# A nanobody against the helix and strands of a PRC-barrel protein

The starting design is a 124-residue nanobody that sits across a helix and neighbouring strands of its target, a PRC-barrel domain containing protein from Bradyrhizobium. All structures and binding changes here are computed predictions, with no measurement to confirm them.

Target sequence: MQLVKHRAIVILREHVQAEAELVGRAAVLTDGTAGTVDGVFLDESHGLRISIRGHIGKWPISTIRMLQQ

Starting nanobody: QVQLVESGGGLVQAGGSLRLSCAASRRIFDDYNTAWFRQAPGKEREFVAKIYTIGNVTTYGDSVKGRFTISRDNAEYLVYLQMDSLKPEDTAVYYCAASRGIDGNRHERYYDYWGQGTQVTVSS

Backbone model:
Amino acid sequence: MQLVKHRAIVILREHVQAEAELVGRAAVLTDGTAGTVDGVFLDESHGLRISIRGHIGKWPISTIRMLQQ
Amino acid sequence: QVQLVESGGGLVQAGGSLRLSCAASRRIFDDYNTAWFRQAPGKEREFVAKIYTIGNVTTYGDSVKGRFTISRDNAEYLVYLQMDSLKPEDTAVYYCAASRGIDGNRHERYYDYWGQGTQVTVSS
């Protein structure tokens, strides 16, 4: 039980760190979508995905072509 | 039914301190993560801080980091926002909000429940 809770906390902290590094930054994706990152999501198929303000969709981090700020 | 209720807002001088409280139902307190947002007139709602139920992991917006502290009181089903070293630019309506899961989102669209807000005014 304690080991499982510890692993969950580690995973959460890594996700929170990824959010802190990405949210608020301007991104350009491989499909040409561009804008400010406004969310970070854990996806069973792709690991981390991001959302872009004003756009419908979540994109794998691997599709980030440019990231500024 | 009202799920989240903020309290503790008021008028405070710059450099002062204030503690906000968010009262949640037991189900929301236990199953959701709580965040604080704020909105100044003419501005978009801004992320302030979030606390996760598991591990009491916390994260803060850049403008408040080092000055504000979010915490949980499990006995009273309360989430606190301790605001120290207050500045006039902290003047806003402060909202508590709840989101489910481990996603660390800071945009308001990802929050399921919202309080009514409490006004904080910091005078110079």

Numbering is sequential along each chain, not by an antibody scheme. The binder's CDR2 loop lays Tyr52, Val57 and Thr59 on the helix, around target Leu12 and Val16. Its CDR3 loop spans helix and strands: Asp103 hydrogen-bonds to the backbone of target Leu42, while Arg106 and Arg109 form salt bridges with target Glu19 and Asp38, respectively.

Each variant adds substitutions to the best binder so far, called the reference, and is compared with it.

## The middle of CDR3 and the CDR2 turn

Would D103V/G104H/N105K make the binder better?

Result: Probably not; predicted binding is worse. In the reference, these three residues hydrogen-bond to target Leu42, His15, Glu19 and Val40. The variant has no reliable pose. Valine cannot make aspartate's side-chain bond and histidine may crowd the loop, but the effects cannot be separated.

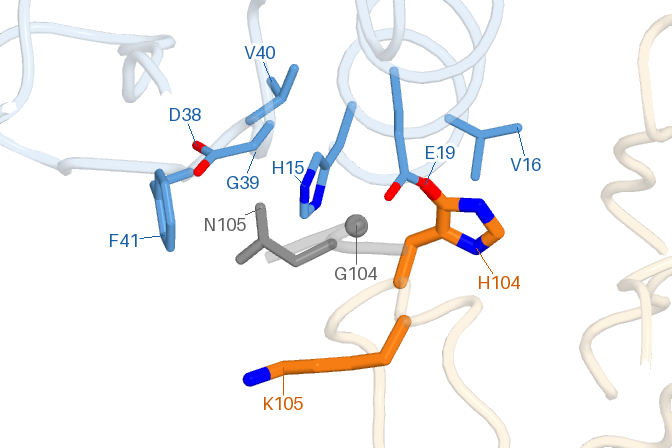
N105K and G104H, with old side chains in gray, new ones in orange, and target residues including His15, Glu19 and Val40 in blue. Dashes in these pictures mark polar contacts in a single prediction; only those that persist from model to model count as bonds in the text.

Does the G55D variant still hold onto the target as well as before?

Result: No, it is predicted to hold on less well. Gly55 in CDR2 only grazes target Ile9, and the aspartate version cannot be placed with confidence. So faint a contact explains little; the loop may need glycine's small size or backbone freedom.

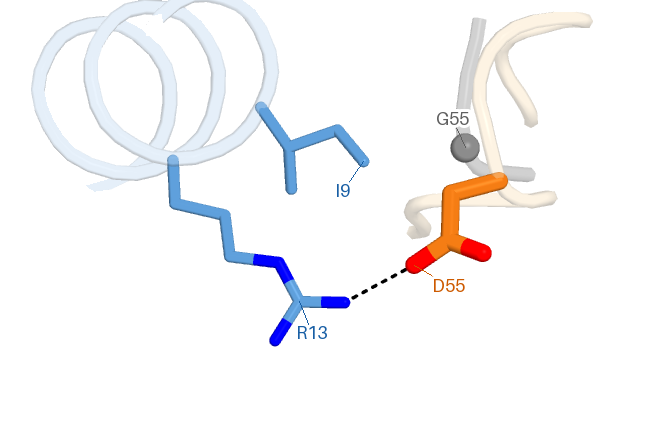
G55D beside target Ile9 and Arg13.

Is Y52D/V57L/D103E something I'd regret ordering, binding-wise?

Result: Probably; computed binding gets far worse. Tyr52 and Val57 cover target Leu12 and its neighbours, while Asp103 rests on target Phe41. No dependable pose emerges for the variant. A charge facing the hydrophobic helix surface is a plausible cost, though it arrives with two other changes.

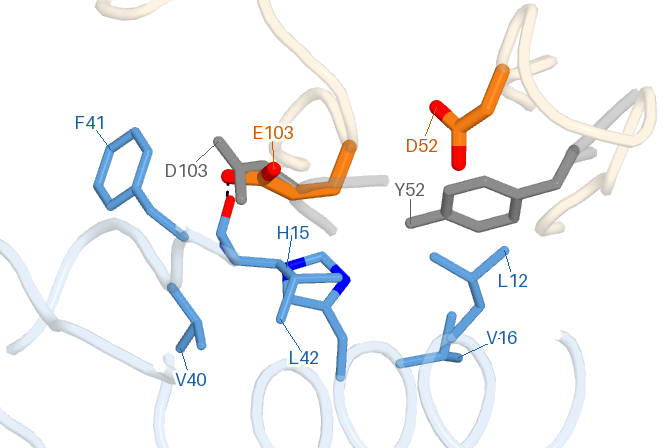
D103E and Y52D with target Leu12, Val16, Phe41 and Leu42.

Before I put D103H/G104L/Y110L on the order sheet, does it hurt binding?

Result: Yes, binding is expected to suffer. Asp103 and Tyr110 both lean on target Phe41, and the Gly104 backbone bonds to target His15. The new contacts are uncertain, but bulkier residues at 103 and 104 may fit poorly between helix and strand.

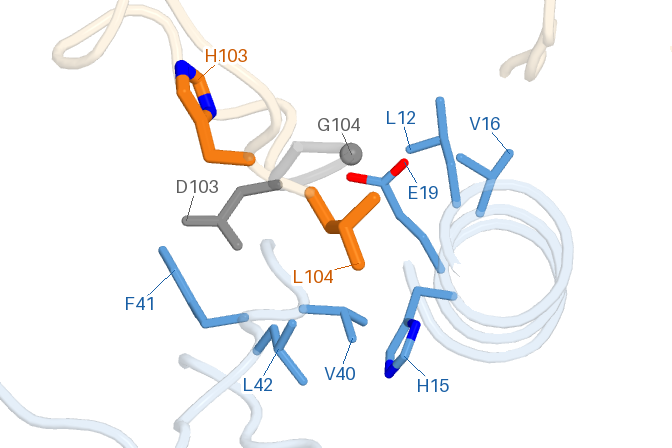
G104L and D103H among target His15, Val40, Phe41 and Leu42.

Would G55S make the binder better?

Result: Probably not; it looks worse in the prediction. Glycine's light touch on target Ile9 gives way to an unresolved pose. Serine is small and neutral, so charge alone cannot explain both results at position 55. A turn that favors glycine could.

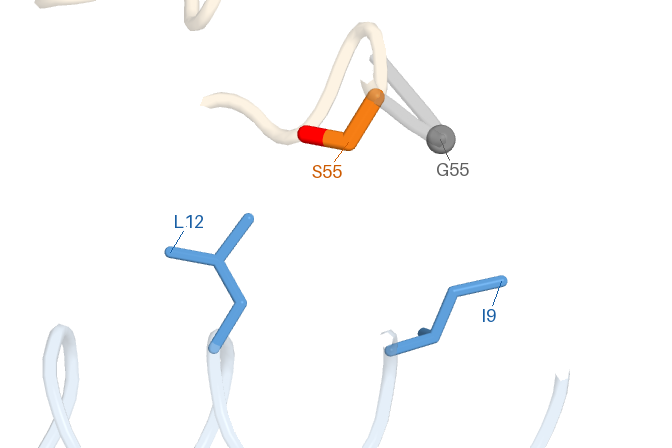
G55S next to target Ile9 and Leu12.

## CDR3 along the strands

Does the I102L/R106K/Y110V variant hold on as well as the reference?

Result: No, its modelled hold is weaker. Ile102 lies against target Leu42, Arg106 pairs with target Glu19, and Tyr110 contacts target Phe41 and Ser51. The first two swaps keep the chemistry but alter shape, and valine removes a ring and a hydroxyl. Without a trustworthy pose, the cause stays open.

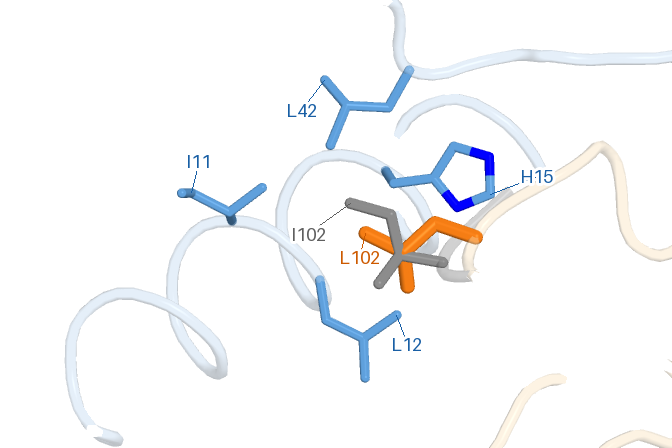
I102L near target Ile11, Leu12, His15 and Leu42.

Would I regret ordering Y52N/H107P/R109S?

Result: Probably; predicted binding falls sharply. The variant gives up the ring covering target Leu12 and Val16, along with both CDR3 side chains that meet target Asp38. Proline also restricts the backbone. Any of these could matter, and where the variant sits is unclear.

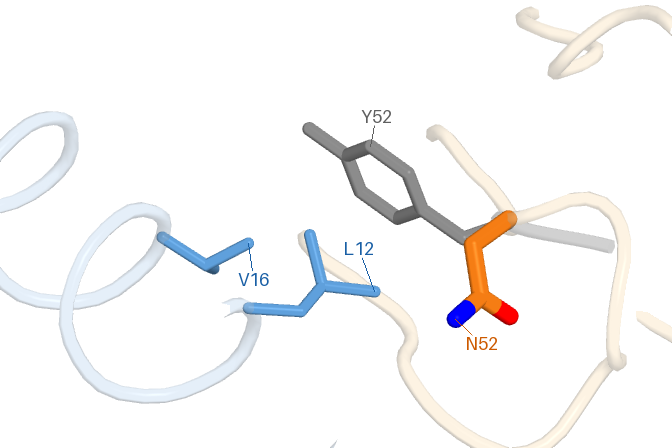
Y52N, with the variant laid onto the earlier design's pose, beside target Leu12 and Val16.

Before N105I/R106K/Y110E goes on the order sheet, does it hurt binding?

Result: No, it is predicted to be essentially neutral. Asn105 reached the strand around target Val40, whereas Ile105 settles on the helix at target His15, Val16 and Glu19. Lys106 keeps the salt bridge, and Glu110 still touches target Phe41. Arg109 loses its bonds to target Asp38 and Ser51, while Gly104 gains a backbone bond to target Val40. Gains and losses seem to cancel, and the reference stays.

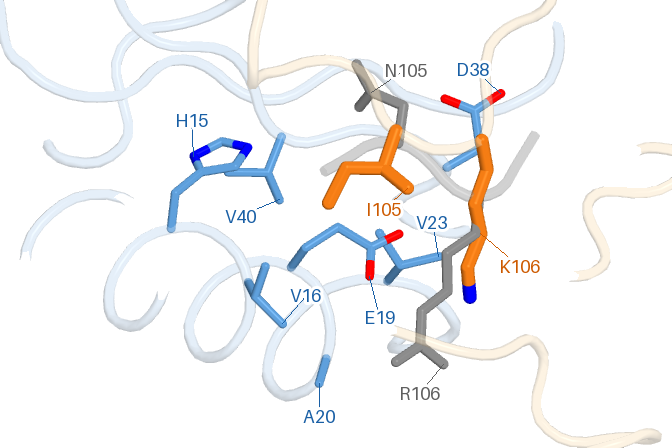
N105I and R106K with target His15, Val16, Glu19 and Val23.

Would T59R/D103N/Y110F make the binder better?

Result: Probably not; computed binding is weaker. A long, charged arginine replaces the threonine against target Val16, position 103 loses its charge, and position 110 loses the hydroxyl that can bond to target Ser51. No convincing pose shows which change matters.

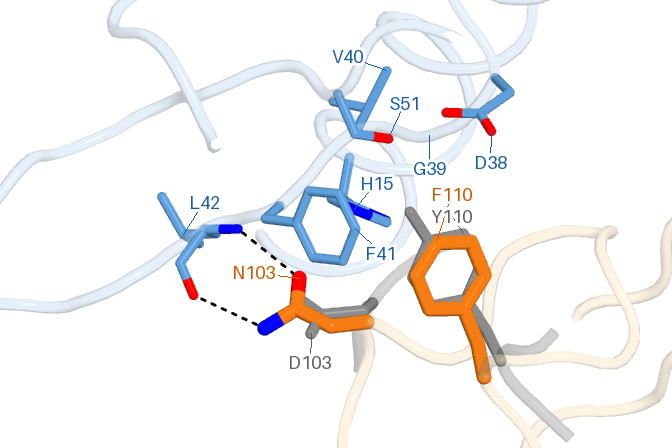
D103N and Y110F near target Phe41, Leu42 and Ser51.

Does the T59I/D103G/R106N variant keep its hold on the target?

Result: It is expected to hold on less well. Isoleucine adds bulk beside target Val16, glycine removes the side chain bonded to target Leu42, and asparagine cannot form a salt bridge with target Glu19. These are possible costs only, since the variant's placement is uncertain.

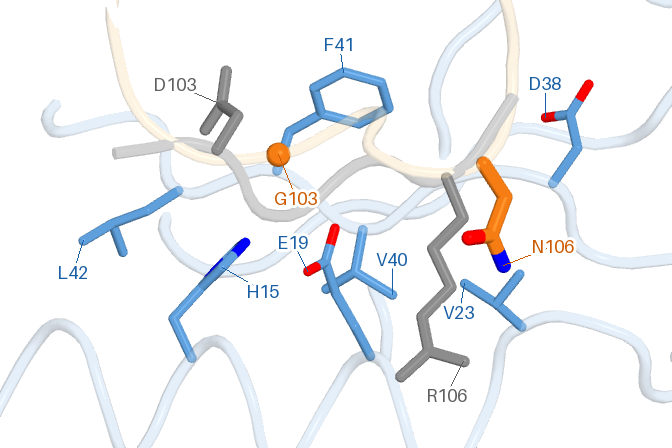
R106N and D103G with target Glu19, Val23, Phe41 and Leu42.

## The helix face and the edges of the site

Is D31E/I54L/H107L something I'd regret ordering?

Result: No, it improves predicted binding and becomes the reference. Ile54 only brushed target Ala8, Ile9 and Leu12; Leu54 nestles against them. Leu107 extends histidine's contact with target Asp38 to Gly39 and Phe41. Position 31, in CDR1, makes no lasting contact either way. Better hydrophobic packing is a likely explanation, though CDR3 hydrogen bonds also rearrange and no substitution is tested alone.

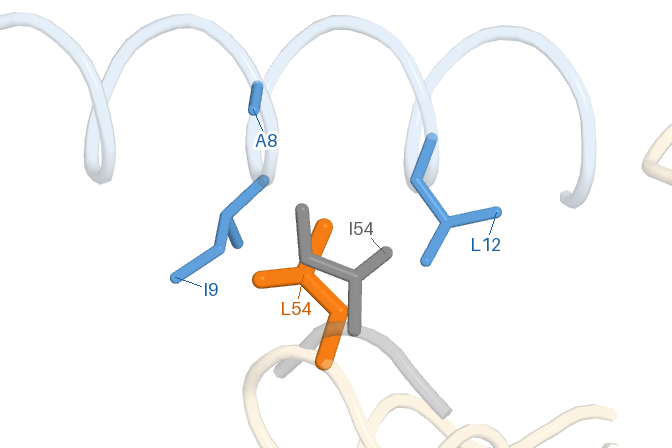
I54L beside target Ala8, Ile9 and Leu12.

Before I order Y52M/I102N/D103E, does it hurt binding?

Result: Yes, modelled binding suffers badly. In the reference, Tyr52 and Ile102 both meet target Leu12, and Asp103 bonds to target Leu42. The variant has no reliable pose. Losing the ring, making position 102 polar and lengthening the acid could each disturb this cluster.

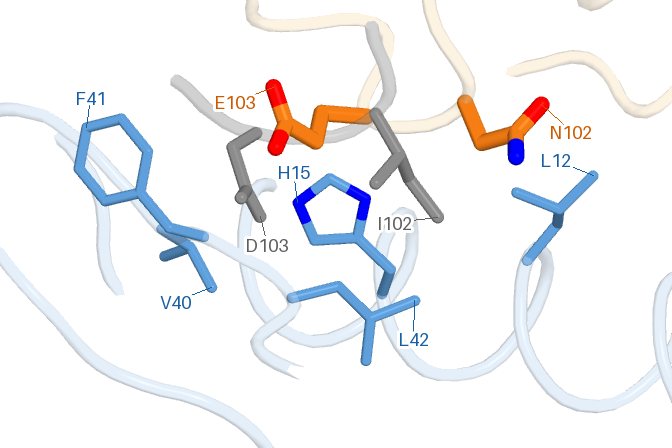
I102N and D103E with target Leu12, His15, Phe41 and Leu42.

Would T59G make the binder better?

Result: Probably, yes; predicted binding improves, and this becomes the reference. Gly59 keeps little of threonine's contact with target Val16. Elsewhere, Lys50 gains a salt bridge to target Glu19 as Asn105 loses its bonds there, and Tyr52 gains a hydrogen bond to target His15. Removing the side chain may let CDR2 settle more favorably on the helix.

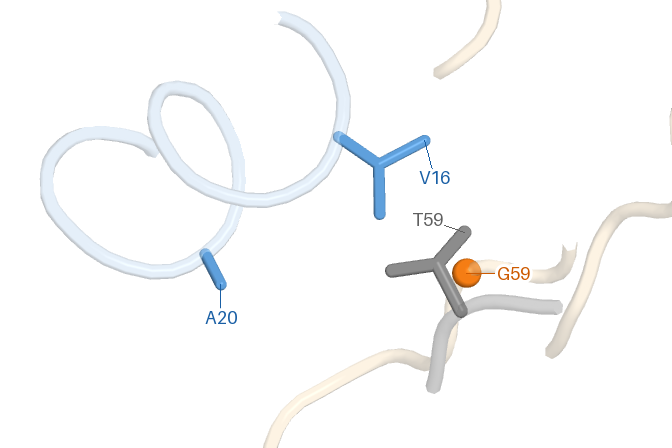
T59G near target Val16 and Ala20.

Does the Y52D variant still hold on as well as before?

Result: No, its predicted hold is far weaker. Tyr52 covered target Leu12 and bonded to target His15; with aspartate, no credible pose is found. This variant isolates position 52, and suggests that a short, charged side chain cannot stand in for the ring on this nonpolar patch.

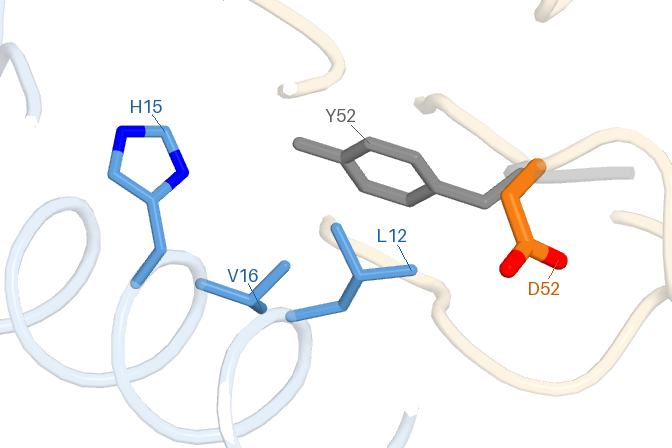
Y52D, with the variant laid onto the earlier design's pose, near target Leu12, His15 and Val16.

## Around target Glu19, Phe41 and Leu42

Would I regret ordering N56G/N105L/Y110S?

Result: No, computed binding improves, and all three substitutions join the reference. Position 56 has no stable target contact before or after, and Leu105 skims target Glu19 as asparagine did. Ser110 gives up tyrosine's contact with target Phe41, while Arg106 loses its salt bridge and its contact with target Val23. The contacts do not explain this gain.

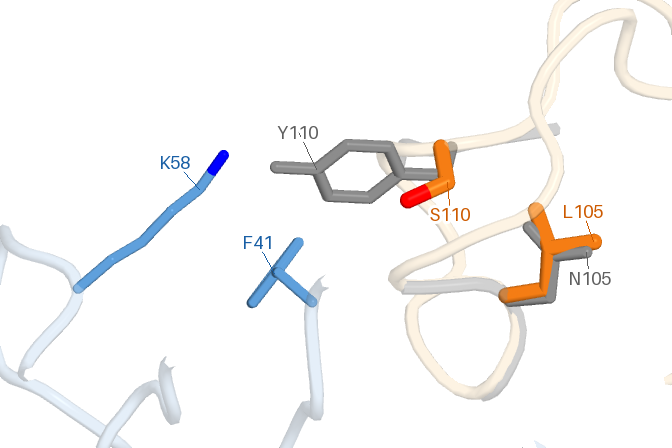
Y110S and N105L with target Phe41 and Lys58.

Before I put T58M/D103W/R106N on the order sheet, does it hurt binding?

Result: Yes, the predicted loss is large. Trp103 still lies against target His15, Phe41 and Leu42 but lacks aspartate's hydrogen bond. Asn106 scarcely reaches target Glu19, and binder position 58 stays marginal. Ile102 also comes away from target Leu12 and Leu42, perhaps displaced by its bulky new neighbour.

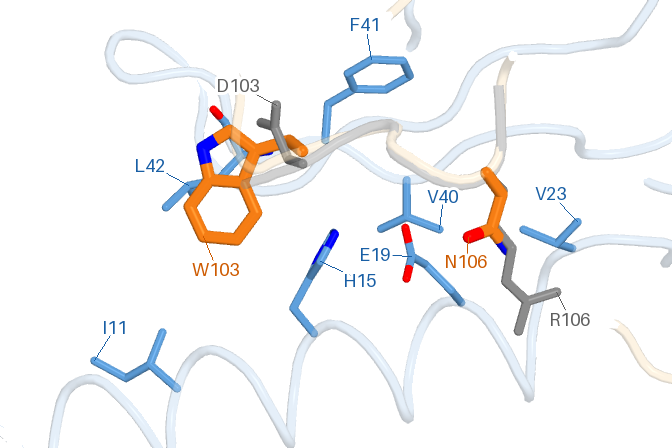
D103W and R106N among target His15, Glu19, Phe41 and Leu42.

Would K50R/Y52W/L105Y make the binder better?

Result: Probably not; modelled binding looks far worse. Arg50 keeps lysine's charge but loses the salt bridge to target Glu19, and Ile102 leaves target Leu12. Meanwhile Trp52 adds contact with target Val16, and Tyr105 bonds to target Val16 and Glu19. The larger residues may make their new contacts at the expense of more valuable ones.

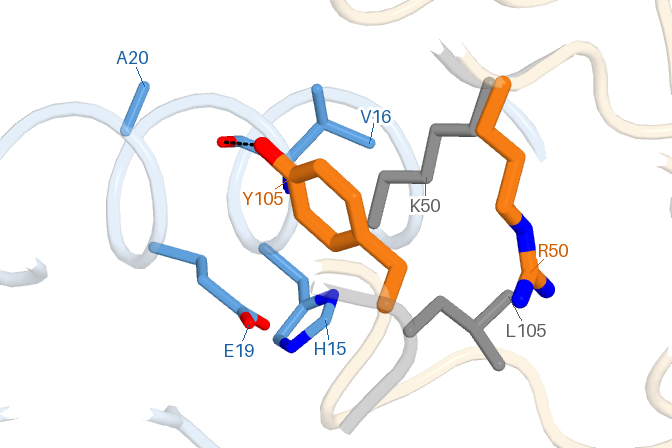
L105Y and K50R beside target His15, Val16, Glu19 and Ala20.

Does the V57I/I102L/D103S variant hold on as well as the reference?

Result: No, it is predicted to hold on less well. Ile57 adds target Ile9 to valine's contacts, and Ser103 preserves those of aspartate, hydrogen bond included. Leu102 keeps target Leu12 but misses target Leu42. Isoleucine's shape may bridge helix and strand better, though the other substitutions could contribute.

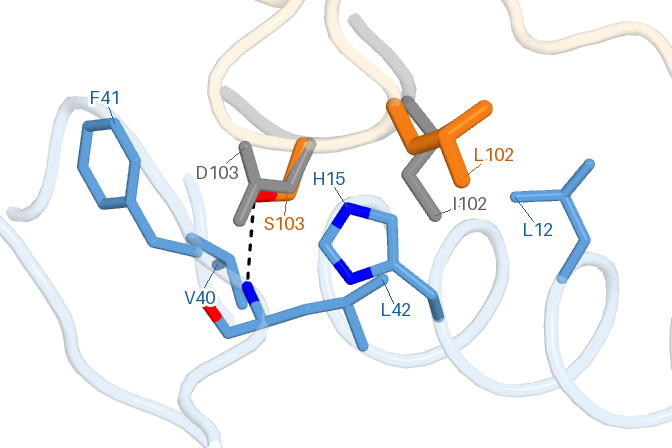
D103S and I102L with target Leu12, His15, Phe41 and Leu42.

## The interface as a whole

The best design carries D31E/I54L/N56G/T59G/N105L/H107L/Y110S. It is predicted to bind far better than the start, with a confidently modelled interface.

Final nanobody: QVQLVESGGGLVQAGGSLRLSCAASRRIFDEYNTAWFRQAPGKEREFVAKIYTLGGVTGYGDSVKGRFTISRDNAEYLVYLQMDSLKPEDTAVYYCAASRGIDGLRLERSYDYWGQGTQVTVSS

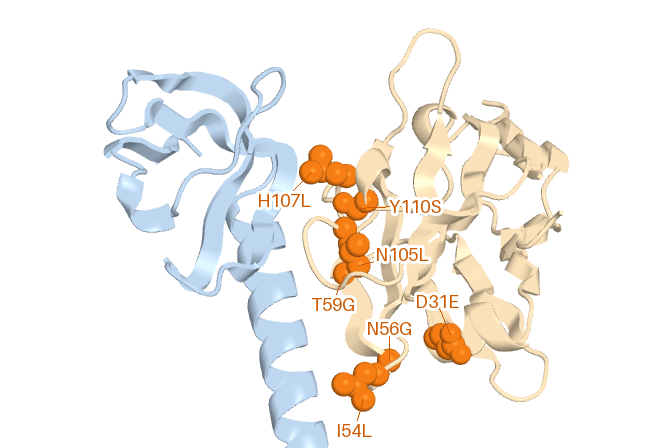
The whole final complex, with the target pale blue, the binder pale orange, and side chains that differ from the start as orange spheres.

On the target's helix, the predictions favor hydrophobic cover around Leu12, supplied by binder Tyr52, Leu54, Val57 and Ile102, plus a salt bridge from Lys50 to target Glu19. Single substitutions support tyrosine at 52 and glycine at 55 and 59.

Along the strand, they favor Ile102 reaching target Leu42, Asp103 bonding to that residue's backbone, Gly104 pairing backbones with target Val40, and a nonpolar Leu107 over target Asp38, Gly39 and Phe41. This evidence is less direct, because these positions only change in combinations. Arg106 still rests on target Glu19, though its salt bridge appears dispensable, and binder positions 105 and 110 look more tolerant.

The predictions argue against replacing Tyr52, since every variant that does so fares far worse, even one with tryptophan. They also disfavor adding side chains at 55 or 104 and swapping out Ile102 or Asp103. Bulk added simply to touch more surface is no safe bet: this target appears to prefer closely fitting side chains, with glycines that give the loops room to settle.